Q: A histidine on one helix of the target, flanked by threonine and leucine, marks this site. The protein is a short chain dehydrogenase from Prevotellaceae, possibly just one domain, and the binder is an antibody Fv, numbered sequentially along each chain.

Target: MKQQTIIIIGATSGIGKTLFEKYAADGNHIGIVGRRTHLLDELRQEHPDMTVTATADITKQDEIVRAIYATTVRCSPS

Starting design: VH: QVQLQQSGSELVRPGASVKLSCKASGYSLTYIFYHWVKQRPGQGLEWIGTISYRRGSAYYDEKFKNKATLTVDTSSSTAFMQLSSLTSEDSAVYFCTRIDYEPFTDDIEDYWGQGTLVTVSA VL: QAVVTQESALTTSPGETVTLTCRSSTGAVTYLYEVNWVQEKPDHFFTGLIGDITNRLPGVPARFSGSLIGHKAALTITGAQTEDESVYFCALGKDYDWVFGGGTKLTVL

Co-folded model of the target and the binder:
Amino acid sequence: MKQQTIIIIGATSGIGKTLFEKYAADGNHIGIVGRRTHLLDELRQEHPDMTVTATADITKQDEIVRAIYATTVRCSPS
Amino acid sequence: QVQLQQSGSELVRPGASVKLSCKASGYSLTYIFYHWVKQRPGQGLEWIGTISYRRGSAYYDEKFKNKATLTVDTSSSTAFMQLSSLTSEDSAVYFCTRIDYEPFTDDIEDYWGQGTLVTVSA
Amino acid sequence: QAVVTQESALTTSPGETVTLTCRSSTGAVTYLYEVNWVQEKPDHFFTGLIGDITNRLPGVPARFSGSLIGHKAALTITGAQTEDESVYFCALGKDYDWVFGGGTKLTVL
């Protein structure tokens, strides 16, 4: 399977957590974005070498865009 | 459902240290955070710090980072707070609270212990 | 350091709807905050009511609801009852920085 950089919005709740675990199990690099920093930190611990986090109010487009950029830059698949 | 049982009252001298415990019983959700809270007589609540049960990482309010040390013992389901260099300003009731999160269902639970009275007396 | 402000006291009557608010000195209470509401009962017994802005905790009566209103967090009691006479605290958490409000004493007459 081709390795990808995957960005998950709303990763700390609902279906976002399930997607995180699926794509991490497939060996992808993952940026996770959500509003609760402490829960993002719990998720990152499950796959710390493949996961970067960004805290954002996901109801605000400018915060989502900045979070996607920040996690994409840090998920560099050299 | 979780119940939190805190250790008994403490009467201690200035300059001493005390270690408070908070033992949990019952089943838990996926992610568990313990918080410690101070209530002086006739006053509101002060957040002292938070510890992640699984990561063991502790986070403190600036006023308490040189006063309190938070730890967890996962084998006994117990959270601890040590208060050092006690003064009369540390006389208070100390609560442990615990917030449990289930990310998949968005369930959240918030449990409170009964409080531990600490009295610092010369 | 953020200061979290609540009404010091509110009075209501049985059957009325009352709203308690919780504001931050640093700005609007946004979706970045985890907002928790706690009831203090006599003899320093604390019971959680609402977690994470809106989530009513197990065993909490349906008359209690949480929301964000007008840049503040709010606890609404729809159809207040005499046993709701208590002190209510909010706690705002963001980025491992938790602050309690001063508490609202609710009187039900």

A: The structures and binding effects are all computed, with no binder made or tested. That histidine, target H38, meets heavy F33 and Y101 and light E34 and Y96.

Q: Compared with the start, do heavy R55->N and Y101->L together improve binding?

A: No, predicted binding declines sharply. R55 forms a salt bridge with target E42, while Y101 hydrogen-bonds to target H38 and rests against L39. The candidate has no reliable pose, and neither replacement can be blamed alone.

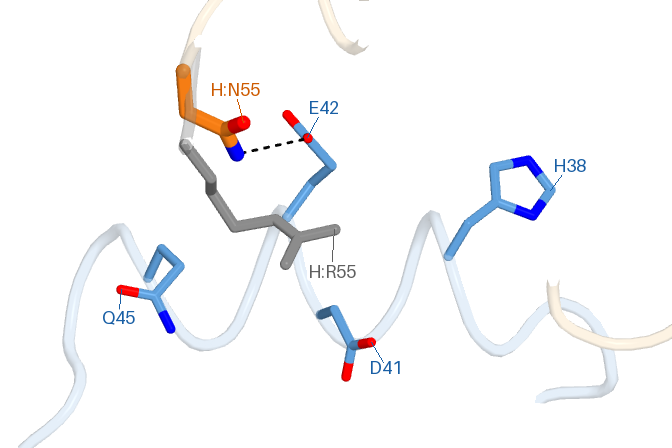
Heavy R55->N near target H38, D41, E42 and Q45, with the old side chain gray, the new one orange and target residues blue. These views use one predicted model apiece and draw its polar contacts as dashes; only those that persist from model to model count as bonds in the text.

Q: Does heavy R54->Q make a better binder?

A: It is predicted to be no different. Either side chain only grazes target E42, which may explain why the charge is dispensable here.

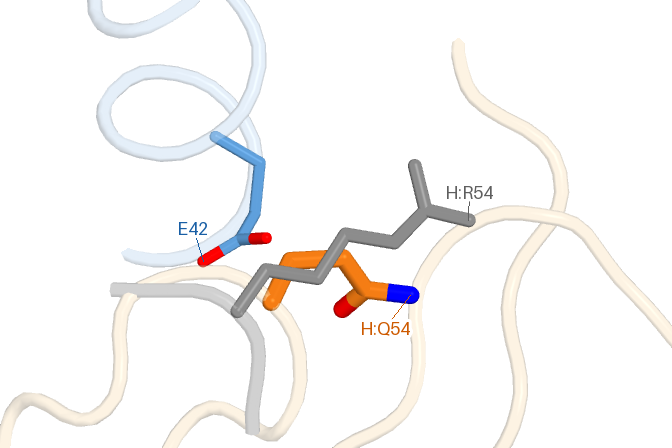
Heavy R54->Q beside target E42.

Q: What's the verdict on light D95->E?

A: Indifferent, with no real change predicted. The longer acid gives up a hydrogen bond to target T37 and merely brushes T37 and T55, so that bond seems to contribute little.

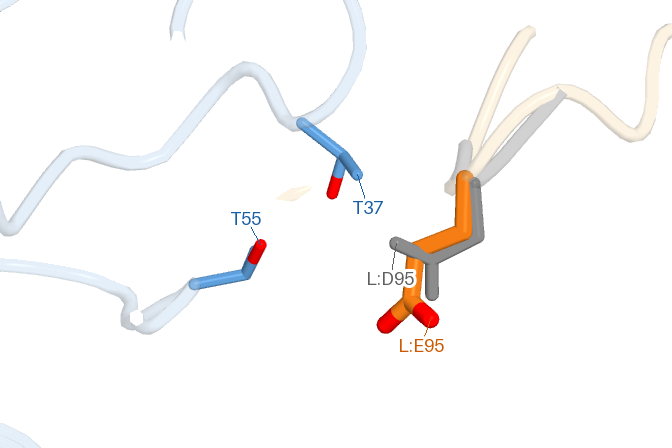
Light D95->E beside target T37 and T55.

Q: What do heavy R55->Q and F104->R do to binding?

A: They strengthen it in the model. Q55 trades the salt bridge with target E42 for a hydrogen bond. Where F104 hardly reaches the target, R104 hydrogen-bonds to T18 and pairs with E21, despite the like charge of K17 nearby. Those polar contacts may explain the gain, though neither replacement is isolated. Both carry forward into the best design so far.

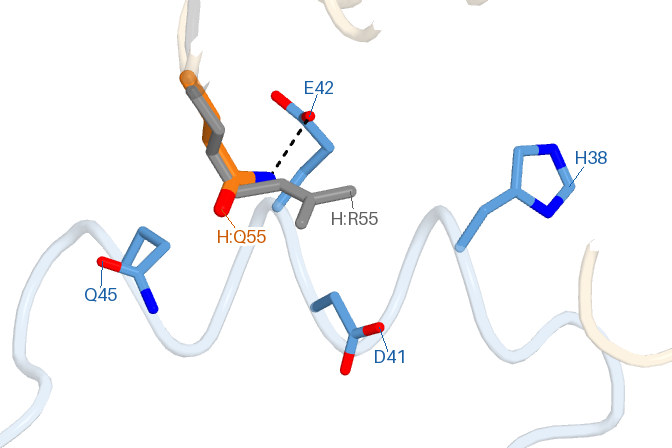
Heavy R55->Q among target H38, D41, E42 and Q45.

Q: Would light L32->M with D95->P compromise the hold on the target?

A: Yes, the predicted hold loosens. M32 lies against target R35, A56 and D57, just as leucine does. P95 touches target T37 without the hydrogen bond, and light Y96 loses its packing against target D41. Rigid proline may disturb that loop, but the two effects cannot be separated.

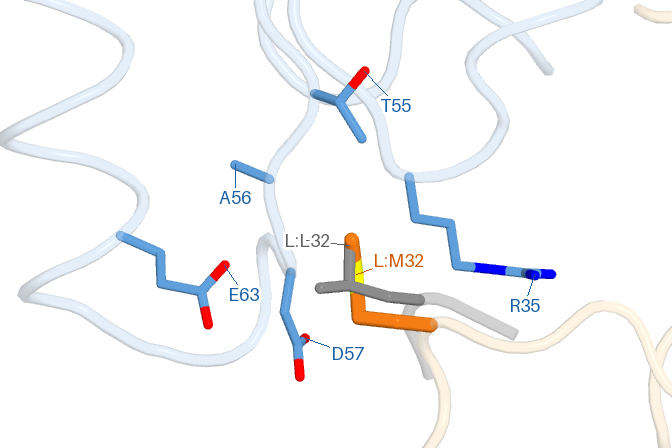
Light L32->M near target R35, T55, A56, D57 and E63.

Q: Would leaving out light D52->W mean missing a better binder?

A: No, predicted binding declines. D52 forms salt bridges with target R35 and R36, which a neutral ring cannot do. The binder adopts a different pose, with W52 against target R66, Y69, A70 and R74, suggesting that the acid helps fix its position.

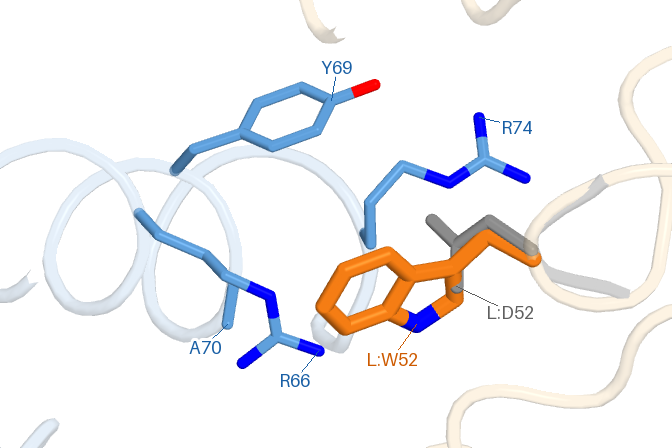
Light D52->W near target R66, Y69, A70 and R74, with the old binder laid onto the new pose.

Q: Against the best design so far, does heavy F33->N improve binding?

A: No, computed binding falls steeply. The ring covers target H38, L39 and E42, whereas asparagine scarcely reaches H38. Heavy Y101 also loses its hydrogen bond and packing with H38, and this knock-on loss may matter more than the missing ring.

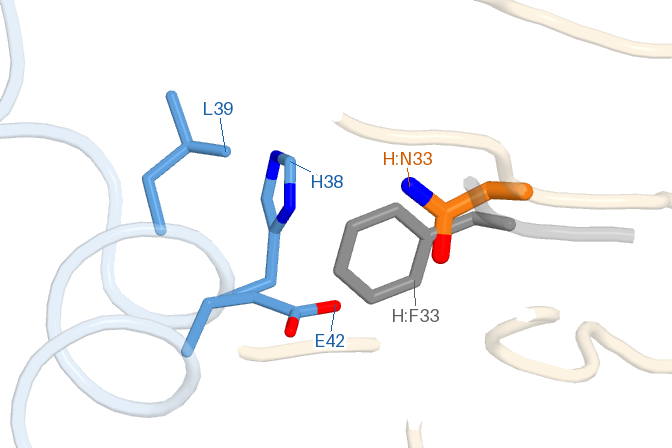
Heavy F33->N beside target H38, L39 and E42.

Q: Do heavy Q55->F and P103->L make a better binder?

A: Yes, by prediction they do. F55 stays against target E42 and Q45, without the hydrogen bond. L103 keeps proline's backbone bond to target G14 and its contact with K17, and adds T12, L39 and L43. Covering those nonpolar leucines plausibly helps, though this pair alone cannot assign credit. Both replacements carry forward.

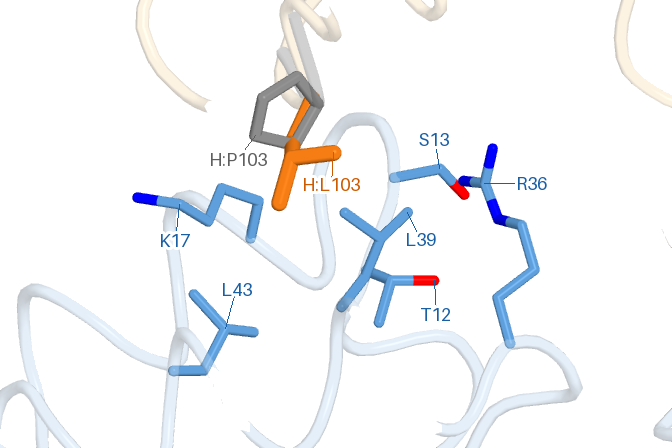
Heavy P103->L among target T12, S13, K17, R36, L39 and L43.

Q: What's the verdict on heavy Y101->E with L103->P?

A: Unfavorable, with much weaker binding expected. E101 still hydrogen-bonds to target H38 and gains a salt bridge with R36, but no longer has a ring to lay against H38. P103 gives up target T12, L39 and L43. The new salt bridge apparently cannot offset the combined loss of packing.

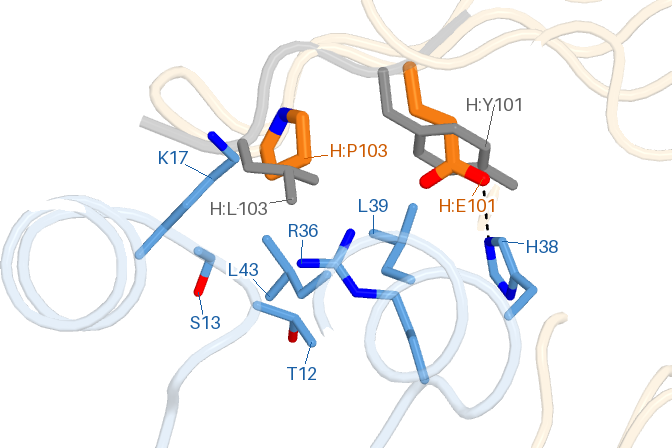
Heavy L103->P and Y101->E among target T12, S13, K17, R36, H38, L39 and L43.

Q: What do heavy F33->P and Y101->R do to binding?

A: They weaken it greatly in the prediction. Two rings that sit against target H38 and L39 go at once, and no dependable pose emerges. Arginine near target R36 might add repulsion, but there are no trustworthy contacts to confirm it.

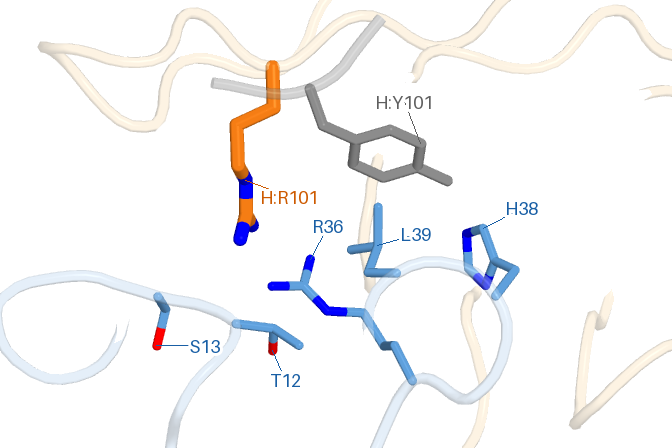
Heavy Y101->R, laid onto the earlier design's pose, near target T12, S13, R36, H38 and L39.

Q: Would heavy F33->H with F55->V compromise the hold?

A: Yes, the modelled hold weakens. H33 keeps target H38 and hydrogen-bonds to E42, but loses L39, while the smaller V55 reaches only target Q45. Both stop packing against E42, which may contribute, though their shares are unknown.

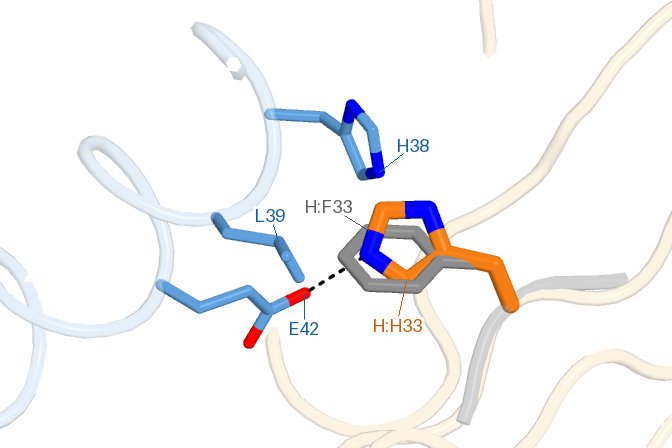
Heavy F33->H beside target H38, L39 and E42.

Q: Would skipping heavy S57->H mean missing a better binder?

A: No, predicted binding is about the same. Histidine turns a glancing contact with target Q45 into a hydrogen bond, perhaps too exposed to water to add much. Serine stays.

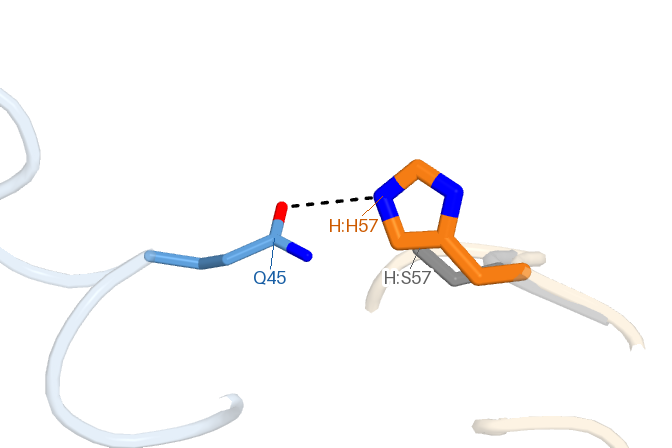
Heavy S57->H beside target Q45.

Q: Does heavy F33->S improve on the best design so far?

A: No, predicted binding is on a par. Serine loses target L39 and E42 and hardly meets H38, so the ring is evidently not essential. Unlike the asparagine candidate, this one preserves heavy Y101's contacts with H38. That may be the difference, although the background design also differs.

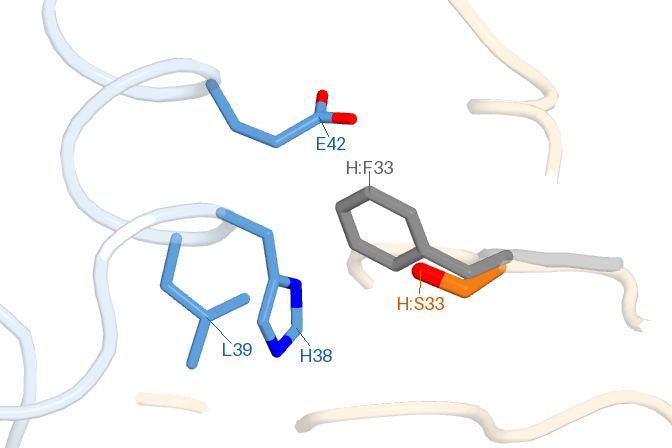
Heavy F33->S beside target H38, L39 and E42.

Q: Does heavy Y101->W make a better binder?

A: It is no different in the model. Tryptophan keeps target L39 and adds R36, but leaves H38, and light E34 loses its hydrogen bond to H38 too. The broader ring's new packing may balance those losses.

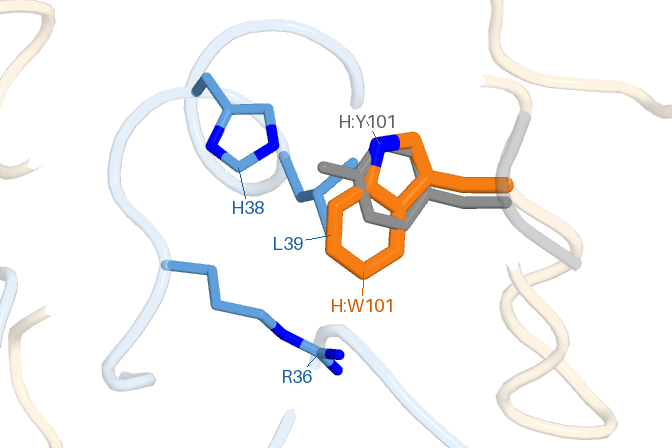
Heavy Y101->W near target R36, H38 and L39.

Q: What's the verdict on heavy F55->Q?

A: Indifferent, with no real change expected. Glutamine lies against target E42 and Q45 as the ring does, and regains the hydrogen bond to E42. Since this undoes half of the earlier Q55->F and P103->L pair, that gain probably comes mainly from L103.

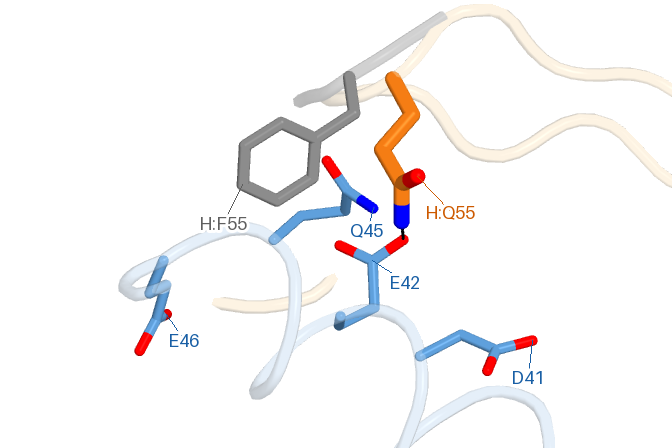
Heavy F55->Q among target D41, E42, Q45 and E46.

Q: What does heavy L103->W do to binding?

A: It strengthens predicted binding, and carries forward. Tryptophan keeps target K17 and the backbone bond to G14, and exchanges T12, L39 and L43 for S13. Heavy Y31 now covers target T12 and L39 and hydrogen-bonds to the T12 backbone, giving up its bonds to K17 and E46. The two rings may fill this area better together.

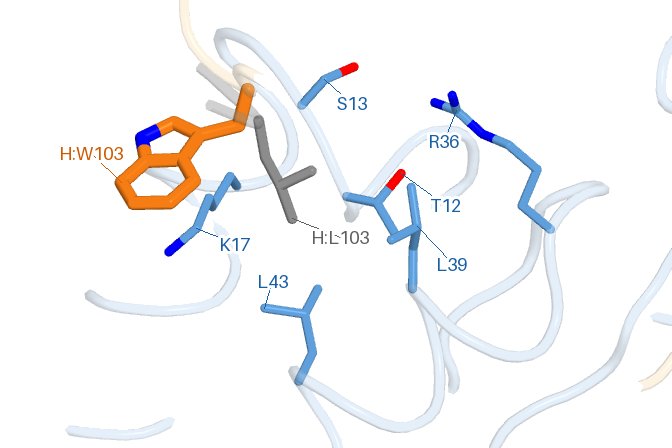
Heavy L103->W among target T12, S13, K17, R36, L39 and L43.

Q: Which design is best overall?

A: That last candidate, which differs from the start by heavy R55->F, P103->W and F104->R. It is predicted to bind far better than the start, with moderate confidence in the interface.

Final design: VH: QVQLQQSGSELVRPGASVKLSCKASGYSLTYIFYHWVKQRPGQGLEWIGTISYRFGSAYYDEKFKNKATLTVDTSSSTAFMQLSSLTSEDSAVYFCTRIDYEWRTDDIEDYWGQGTLVTVSA VL: QAVVTQESALTTSPGETVTLTCRSSTGAVTYLYEVNWVQEKPDHFFTGLIGDITNRLPGVPARFSGSLIGHKAALTITGAQTEDESVYFCALGKDYDWVFGGGTKLTVL

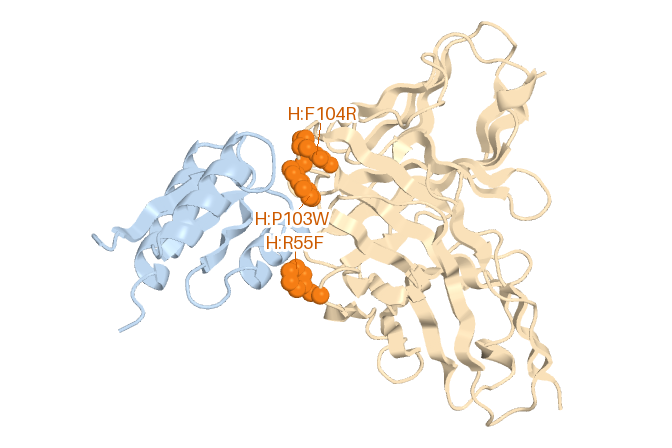
The whole final complex, with the target pale blue, the binder pale orange and side chains that differ from the start as orange spheres.

Q: What does this target want from a binder?

A: The predictions favor a large hydrophobic side chain at heavy 103, tryptophan most of those tried, beside target S13, G14 and K17, with heavy Y31 covering T12 and L39. They favor an aromatic ring at heavy 101 against target L39, and an acid at light 52 for target R35 and R36. Glutamine and phenylalanine both suit heavy 55, along target E42 and Q45. Heavy R104 arrives with a predicted gain, but its own share is unproven.

Avoid tryptophan at light 52 and asparagine at heavy 33, although serine can replace phenylalanine there. Be wary of leucine or charged residues at heavy 101, which appear only in pairs predicted to bind far worse. An added hydrogen bond or salt bridge does not by itself promise stronger predicted binding.